Side-chain substitutions in a minibinder against bacteriophage lambda head decoration protein D

A binder at this site must hold a largely polar surface, where small side chains and accessible backbone lie beside a cluster of acidic residues. Polar groups shed water at a cost and need well-placed partners in return. The target is bacteriophage lambda head decoration protein D from Hyphomicrobiales, and the sequence may represent one domain of it. All structures and outcomes described here are computed, and none is measured.

Target sequence: MSLGRQNALQVIHYLRIKVNFNDAGIASGVGKQWLPKGALILGTDVYIGAVFNAATTNVLLVGTVGDANNLIVAAGDVDETAVALTKGIKPTGAALGPLAAPKQVQVTYTQTGTAATAGTATIVIAYVPDNDQ

Starting binder, 73 residues: SSIRERVERAEAKYPEVVAPFAKDLMLMAANGDLERLERMKRDAERDKRKKPEHEKAFQELLNIVEQAIEEAQ

Computed backbone of the complex, before any changes:
């Protein structure tokens, strides 16, 4: 029995990421913190701290650089136009299951209509790293 | 009409409303992702109420999401 090898490493890890509607490059995707190879994403929470206020649509997407931009948070998962916490958004595709490689989280904000003048979100990705040896 | 065909037509007709959702709607429909489809439905319903000048566009989006939900069940 290998009781002593992994104690502190069996806890849930979190990436906490803050974005603003006007972060440089956010319309095309902004690279944020990294998830390690083998990480198992358990779910993602999104807190809208200030309403994204583009006139027609406001869509926040979260994925990984080099893959689809929506693997972690997809269009319609979050109401970007209300202050609220959305919990437990499940990953899909290459973000489902243990990651095949280290991945940089990518956040995209897509807006249509008269451009937004406000919007903030805090994204919390919960994962377990592959520290089982 | 298939979900893909309906999405493509709606995107061409109402790009400002549909284009931001098109890829994800097709992916969710293909995967039968009922939970995410229900979230997109609620989101579109709120947007339709908040944006009456785009009512037809959001209704078209809603119609497609509802078809995808029916097909996923």

The site comprises strand residues, including T56 to V59 and T86 to I89, and loops, one carrying D77, D79 and E80. The helical binder meets it mainly through helices 2 and 3. Each mutant is made from and compared with the working design, the best so far, which is initially the starting binder.

1. M28L replaces a helix 2 methionine that only grazes target A74, A75 and D77. The substitution is predicted to be harmless but brings no gain, and the working design stays as it is. L28 has no persistent contact with the target, which suggests that the methionine's marginal contacts contribute little.

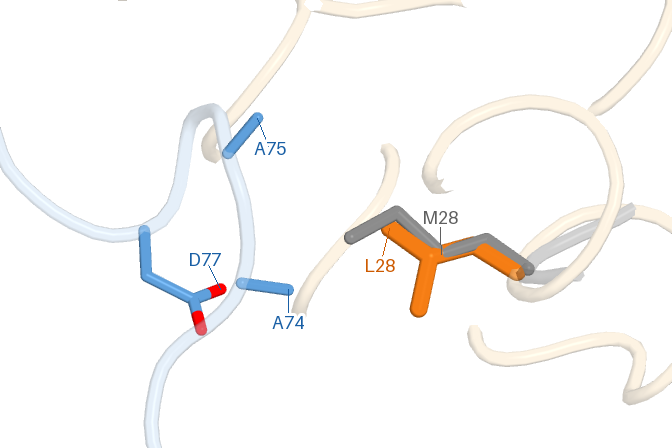
M28L near target A74, A75 and D77, with the old side chain in gray, the new one in orange and target residues in blue. Only one of the repeated predictions is pictured each time, with dashes for its possible hydrogen bonds; a bond that most other predictions lack is treated as absent in the text.

2. F58L shortens a helix 4 side chain that lightly brushes target T56 and T57. The modelled interface deteriorates, and F58 is retained. Leucine makes no lasting target contact, although binder K23 gains a hydrogen bond to target N69. The ring may matter more than its light contact implies, perhaps by supporting neighboring binder side chains.

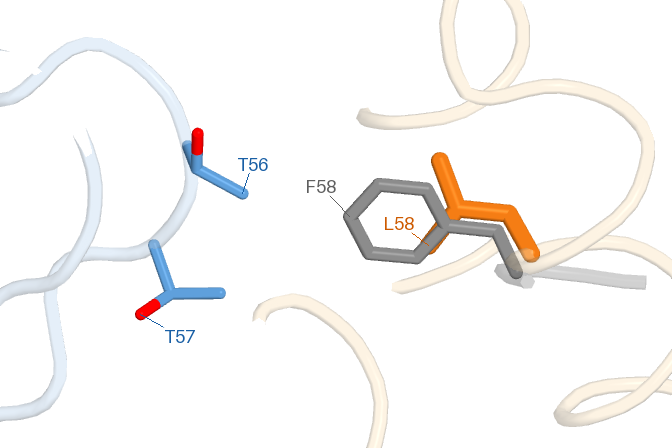
F58L with target T56 and T57.

3. A19G removes the methyl group from a helix 2 residue that does not consistently reach the target. The computed result is essentially unchanged, and the substitution is not adopted. G19 also stays clear of the target. Glycine generally destabilizes helices, but no such cost is evident here.

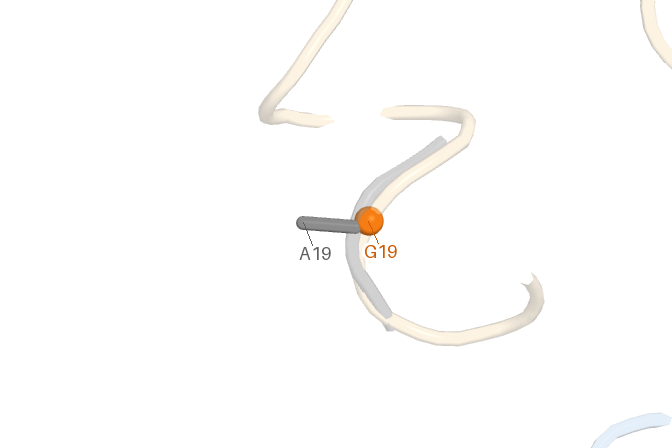
A19G, with no target residue close enough to be drawn.

4. R39D reverses the charge of a helix 3 residue that hydrogen-bonds to the backbone of target K87. The change is computed to be strongly unfavorable, so R39 stays. D39 loses that bond and lies close to the like charge of target D77, while binder K23 gains a hydrogen bond to target N69. Lost reach and repulsion probably both contribute.

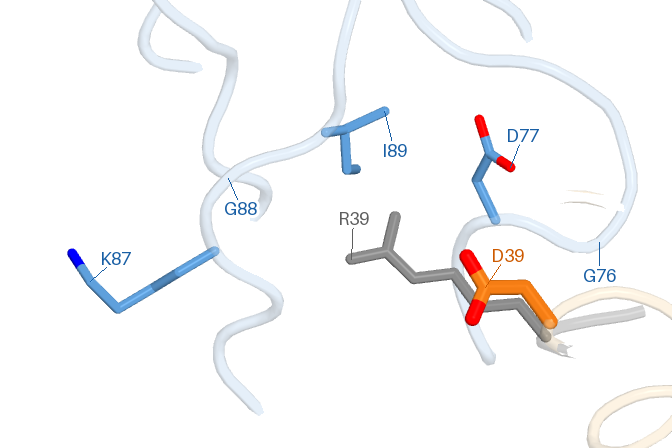
R39D with target G76, D77 and K87 to I89.

5. R39L puts a nonpolar side chain in place of the same arginine, the partner of the target K87 backbone. It is predicted to be very harmful and is discarded. The mutant cannot be placed on the target reliably, so its contacts are unknown. Leucine adds no negative charge, suggesting that losing arginine is costly in itself.

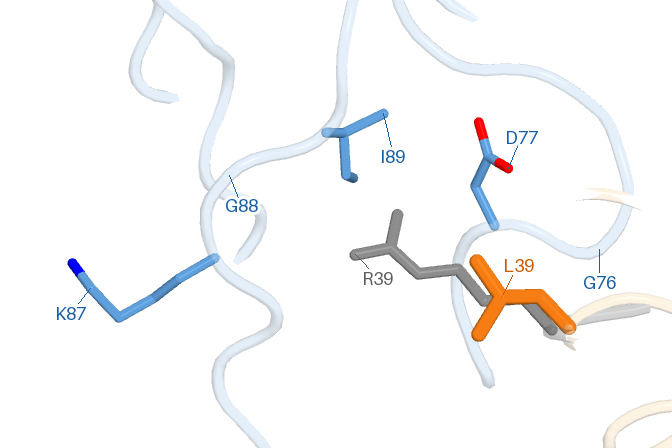
R39L with target G76, D77 and K87 to I89.

6. R36L replaces a helix 3 arginine that lies against target D77, forms a salt bridge with it and hydrogen-bonds to the backbone of target I72 and K90. The modelled interface deteriorates, and R36 is kept. L36 rests against target T92 in a shifted pose. Binder R42 takes up a salt bridge with target D77 and binder R39 bonds to the target K90 backbone, but binder F21 loses target A75 and binder D24 loses target N70. The other arginines apparently compensate only in part.

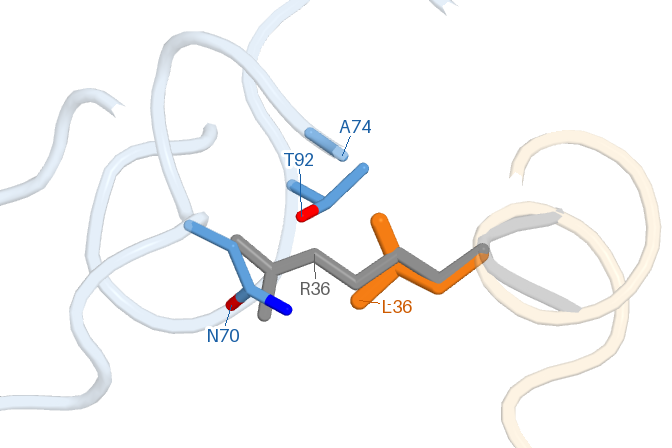
R36L with target N70, A74 and T92, the old binder laid onto the new pose.

7. F21V shrinks the helix 2 ring that sits against target T57, V59 and A75. The predicted harm is large, and phenylalanine is retained. No trustworthy binding geometry emerges for the mutant. Valine is probably too short to cover this small nonpolar patch, and its branched side chain is also less suited to a helix.

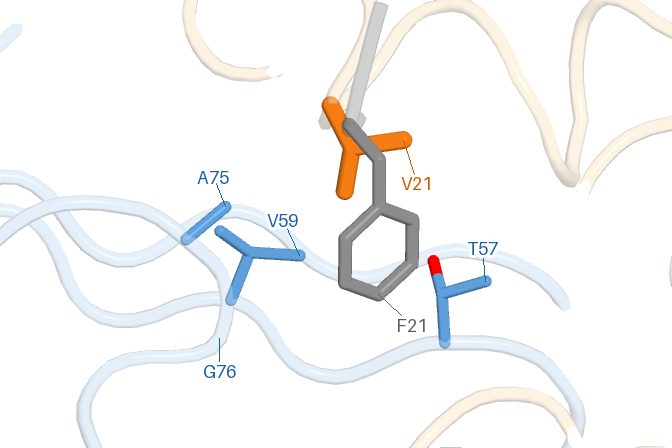
F21V with target T57, V59, A75 and G76.

8. R36Q offers a neutral amide in place of the arginine that links target D77 with the backbone of target I72 and K90. The modelled interface deteriorates sharply, and the mutant is set aside. Its position on the target is uncertain. Both replacements at position 36 lack arginine's charge and reach, which plausibly explains their cost, though not why glutamine fares worse than leucine.

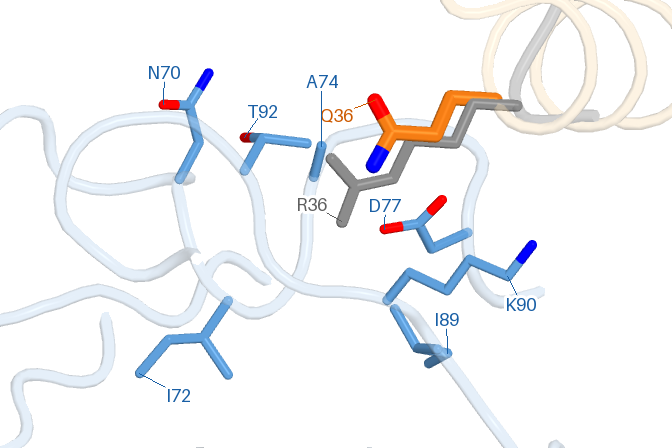
R36Q with nearby target residues, including I72, D77 and K90.

9. E35H alters the helix 3 glutamate that forms a salt bridge with target K90. This is computed to be unfavorable, leaving the working design unchanged. H35 finds no stable partner on the target. Histidine is mostly uncharged at neutral pH, so the missing ion pair is the likely cause.

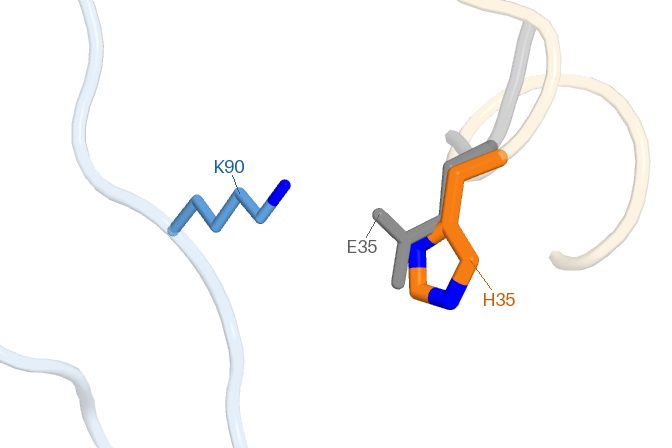
E35H with target K90.

10. R39Q exchanges the arginine bonded to the target K87 backbone for a shorter, neutral polar residue. It is predicted to be very harmful and is not carried forward. Q39 only skims target G76 and D77, and the backbone bond is gone. Binder D43 no longer lies close to target D79 and E80, but any relief of repulsion is insufficient. Hydrogen-bonding ability alone does not appear to replace arginine.

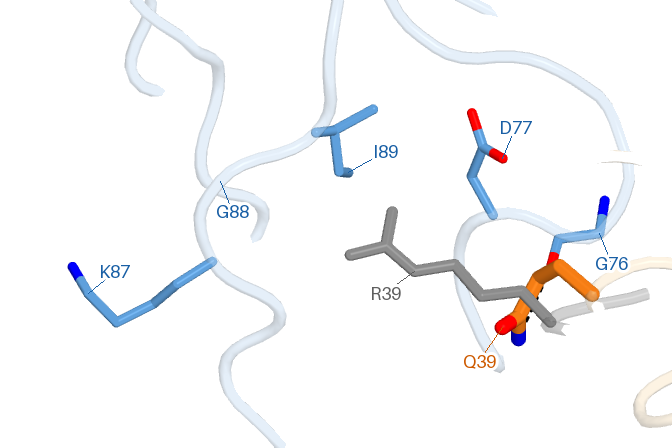
R39Q with target G76, D77 and K87 to I89.

11. V17L enlarges a helix 2 residue in faint contact with target T56 and T57. The computed effect is strongly unfavorable, so V17 remains. The mutant has no dependable modelled placement. Leucine may crowd the interface or the binder's own helices, but the contacts do not establish a cause.

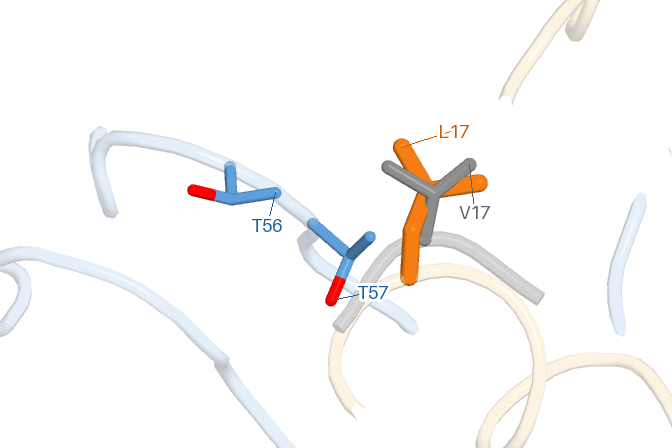
V17L with target T56 and T57.

12. D43N neutralizes a helix 3 aspartate that rests against target G76, close to the like charges of target D79 and E80. The modelled interface improves greatly, and this mutant becomes the working design. N43 keeps the G76 contact and hydrogen-bonds to the backbone of target V78. The likely explanation is that the amide removes repulsion and supplies a hydrogen-bond donor at almost the same size. Elsewhere, binder K23 and R36 bond to the backbone of target A68 and L71, respectively, and binder L27 meets target N69, while binder D24 releases target N70.

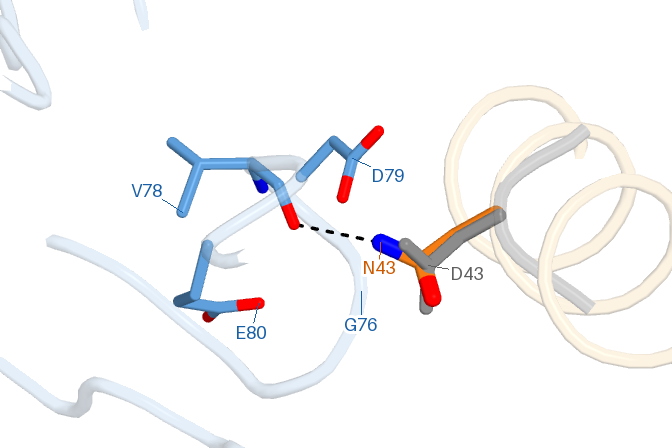
D43N with target G76, V78, D79 and E80.

13. R39E reverses the charge at position 39, where arginine in the new working design lies against target D77 and forms a salt bridge with it. The substitution is predicted to be harmful and is dropped. E39 still touches D77 but cannot form the ion pair, a probable source of the loss. The target A68, N69 and L71 contacts gained with D43N disappear, while binder K23 hydrogen-bonds to target N69 and binder D24 regains target N70.

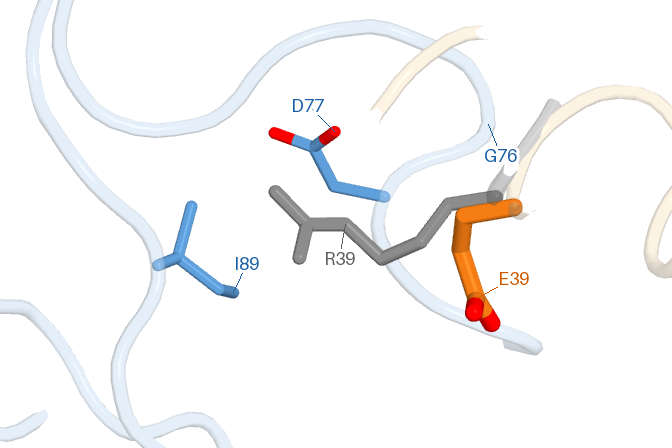
R39E with target G76, D77 and I89.

14. F58L is now made alongside N43, again removing a ring at the fringe of target T56 and T57. The result is computed to be unfavorable, and F58 stays. L58 does not engage the target, and binder E16 and H54 both lose their hydrogen bonds to target T56, although binder P20 gains contact with target T57. This fits a supporting role for the ring.

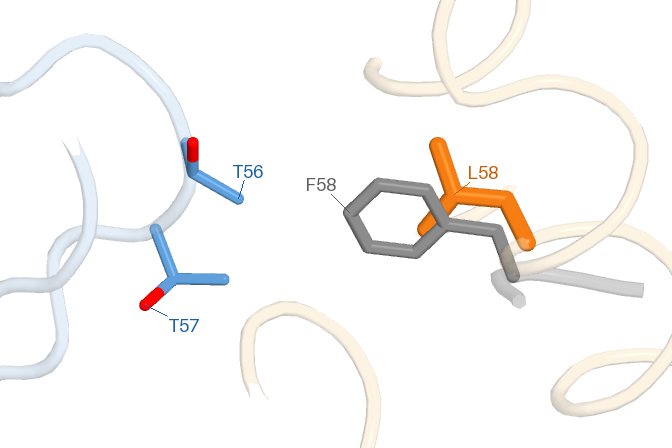
F58L in the N43 background, with target T56 and T57.

15. R39L, in the N43 background, removes the arginine paired with target D77. The modelled interface deteriorates severely, so the working design stands. L39 lies against D77 without a salt bridge, and binder K23 and L27 lose their contacts with target A68 and N69. A nonpolar group probably shields the carboxylate from water while offering it no partner.

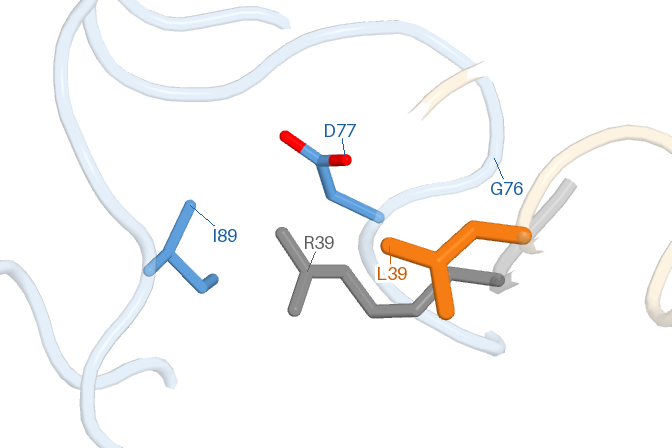
R39L in the N43 background, with target G76, D77 and I89.

16. R39K keeps the positive charge of the arginine that bridges to target D77 but changes its shape. The prediction is that this is harmful, and R39 is retained. K39 touches D77 without forming the salt bridge. Binder R36 loses target L71 and I72, while binder F21 gains contact with target T57 and binder D24 with target N70. Since lysine and glutamate both do less harm than leucine in this background, charge alone cannot explain the series. Arginine's length and flat, multiply bonding guanidinium group probably matter.

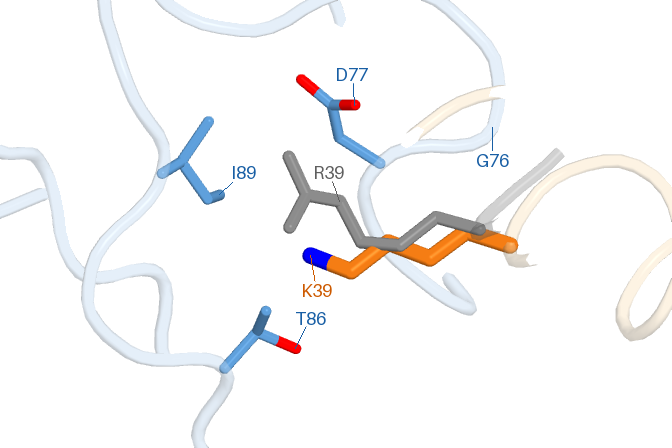
R39K with target G76, D77, T86 and I89.

17. R46W introduces a bulky aromatic residue where a helix 3 arginine contacts target D79 and forms a salt bridge with it. The change is computed to be highly unfavorable and is not kept. W46 hardly reaches D79, and helix 2 contacts rearrange, with binder P20 moving from target V59 to T57. Loss of the ion pair is the simplest explanation, though bulk may contribute.

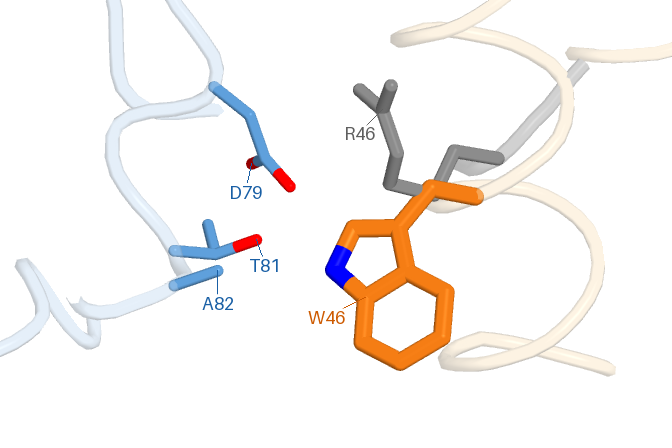
R46W with target D79, T81 and A82.

18. D47Y replaces a helix 3 aspartate that has no regular contact with the target. The substitution is predicted to be helpful and joins the working design. Y47 lies against target T57 and T81 and hydrogen-bonds to the backbone of target N58. Tyrosine probably suits this spot because its ring can cover the threonines while its hydroxyl reaches the strand. In helix 2, F21 gains contact with target T57, and K23 and D24 bond to target N69 and N70. Binder P20, K23 and L27 lose contacts with target V59, A68 and N69, respectively.

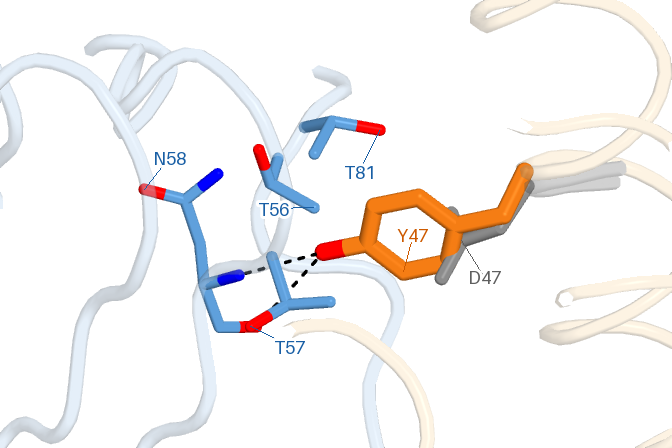
D47Y with target T56, T57, N58 and T81.

The best design overall is D43N+D47Y. Its modelled interface is greatly improved over that of the starting binder and is predicted with confidence.

Final sequence: SSIRERVERAEAKYPEVVAPFAKDLMLMAANGDLERLERMKRNAERYKRKKPEHEKAFQELLNIVEQAIEEAQ

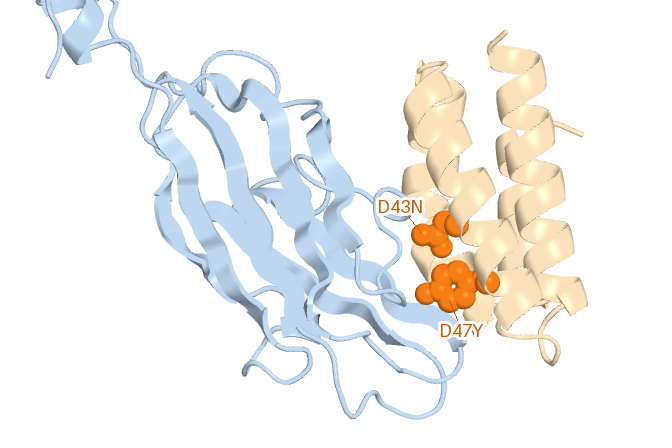
The final complex, with the target in pale blue, the binder in pale orange and the side chains that differ from the start as orange spheres.

For this target, the predictions favor a helix 3 that complements the acidic loop. Binder positions 36 and 39 call for arginine beside target D77, within reach of the backbone of target K90 and K87. Arginine at 46 pairs with target D79, and glutamate at 35 with target K90. Position 43 is better with a small neutral amide that bonds to the target V78 backbone, and position 47 with a tyrosine spanning target T57 and T81.

Around target T56, T57, V59 and A75, the predictions favor phenylalanine at binder positions 21 and 58 and the compact valine at 17. Binder E16, K23, D24, K50, K51 and H54 add hydrogen bonds in the final model, but their importance is untested. Positions 19 and 28 tolerate the one change tried at each. The computed results argue against acidic residues at 39 and 43, replacing the three arginines, shrinking the two phenylalanines, and assuming that a residue with little target contact is free to change.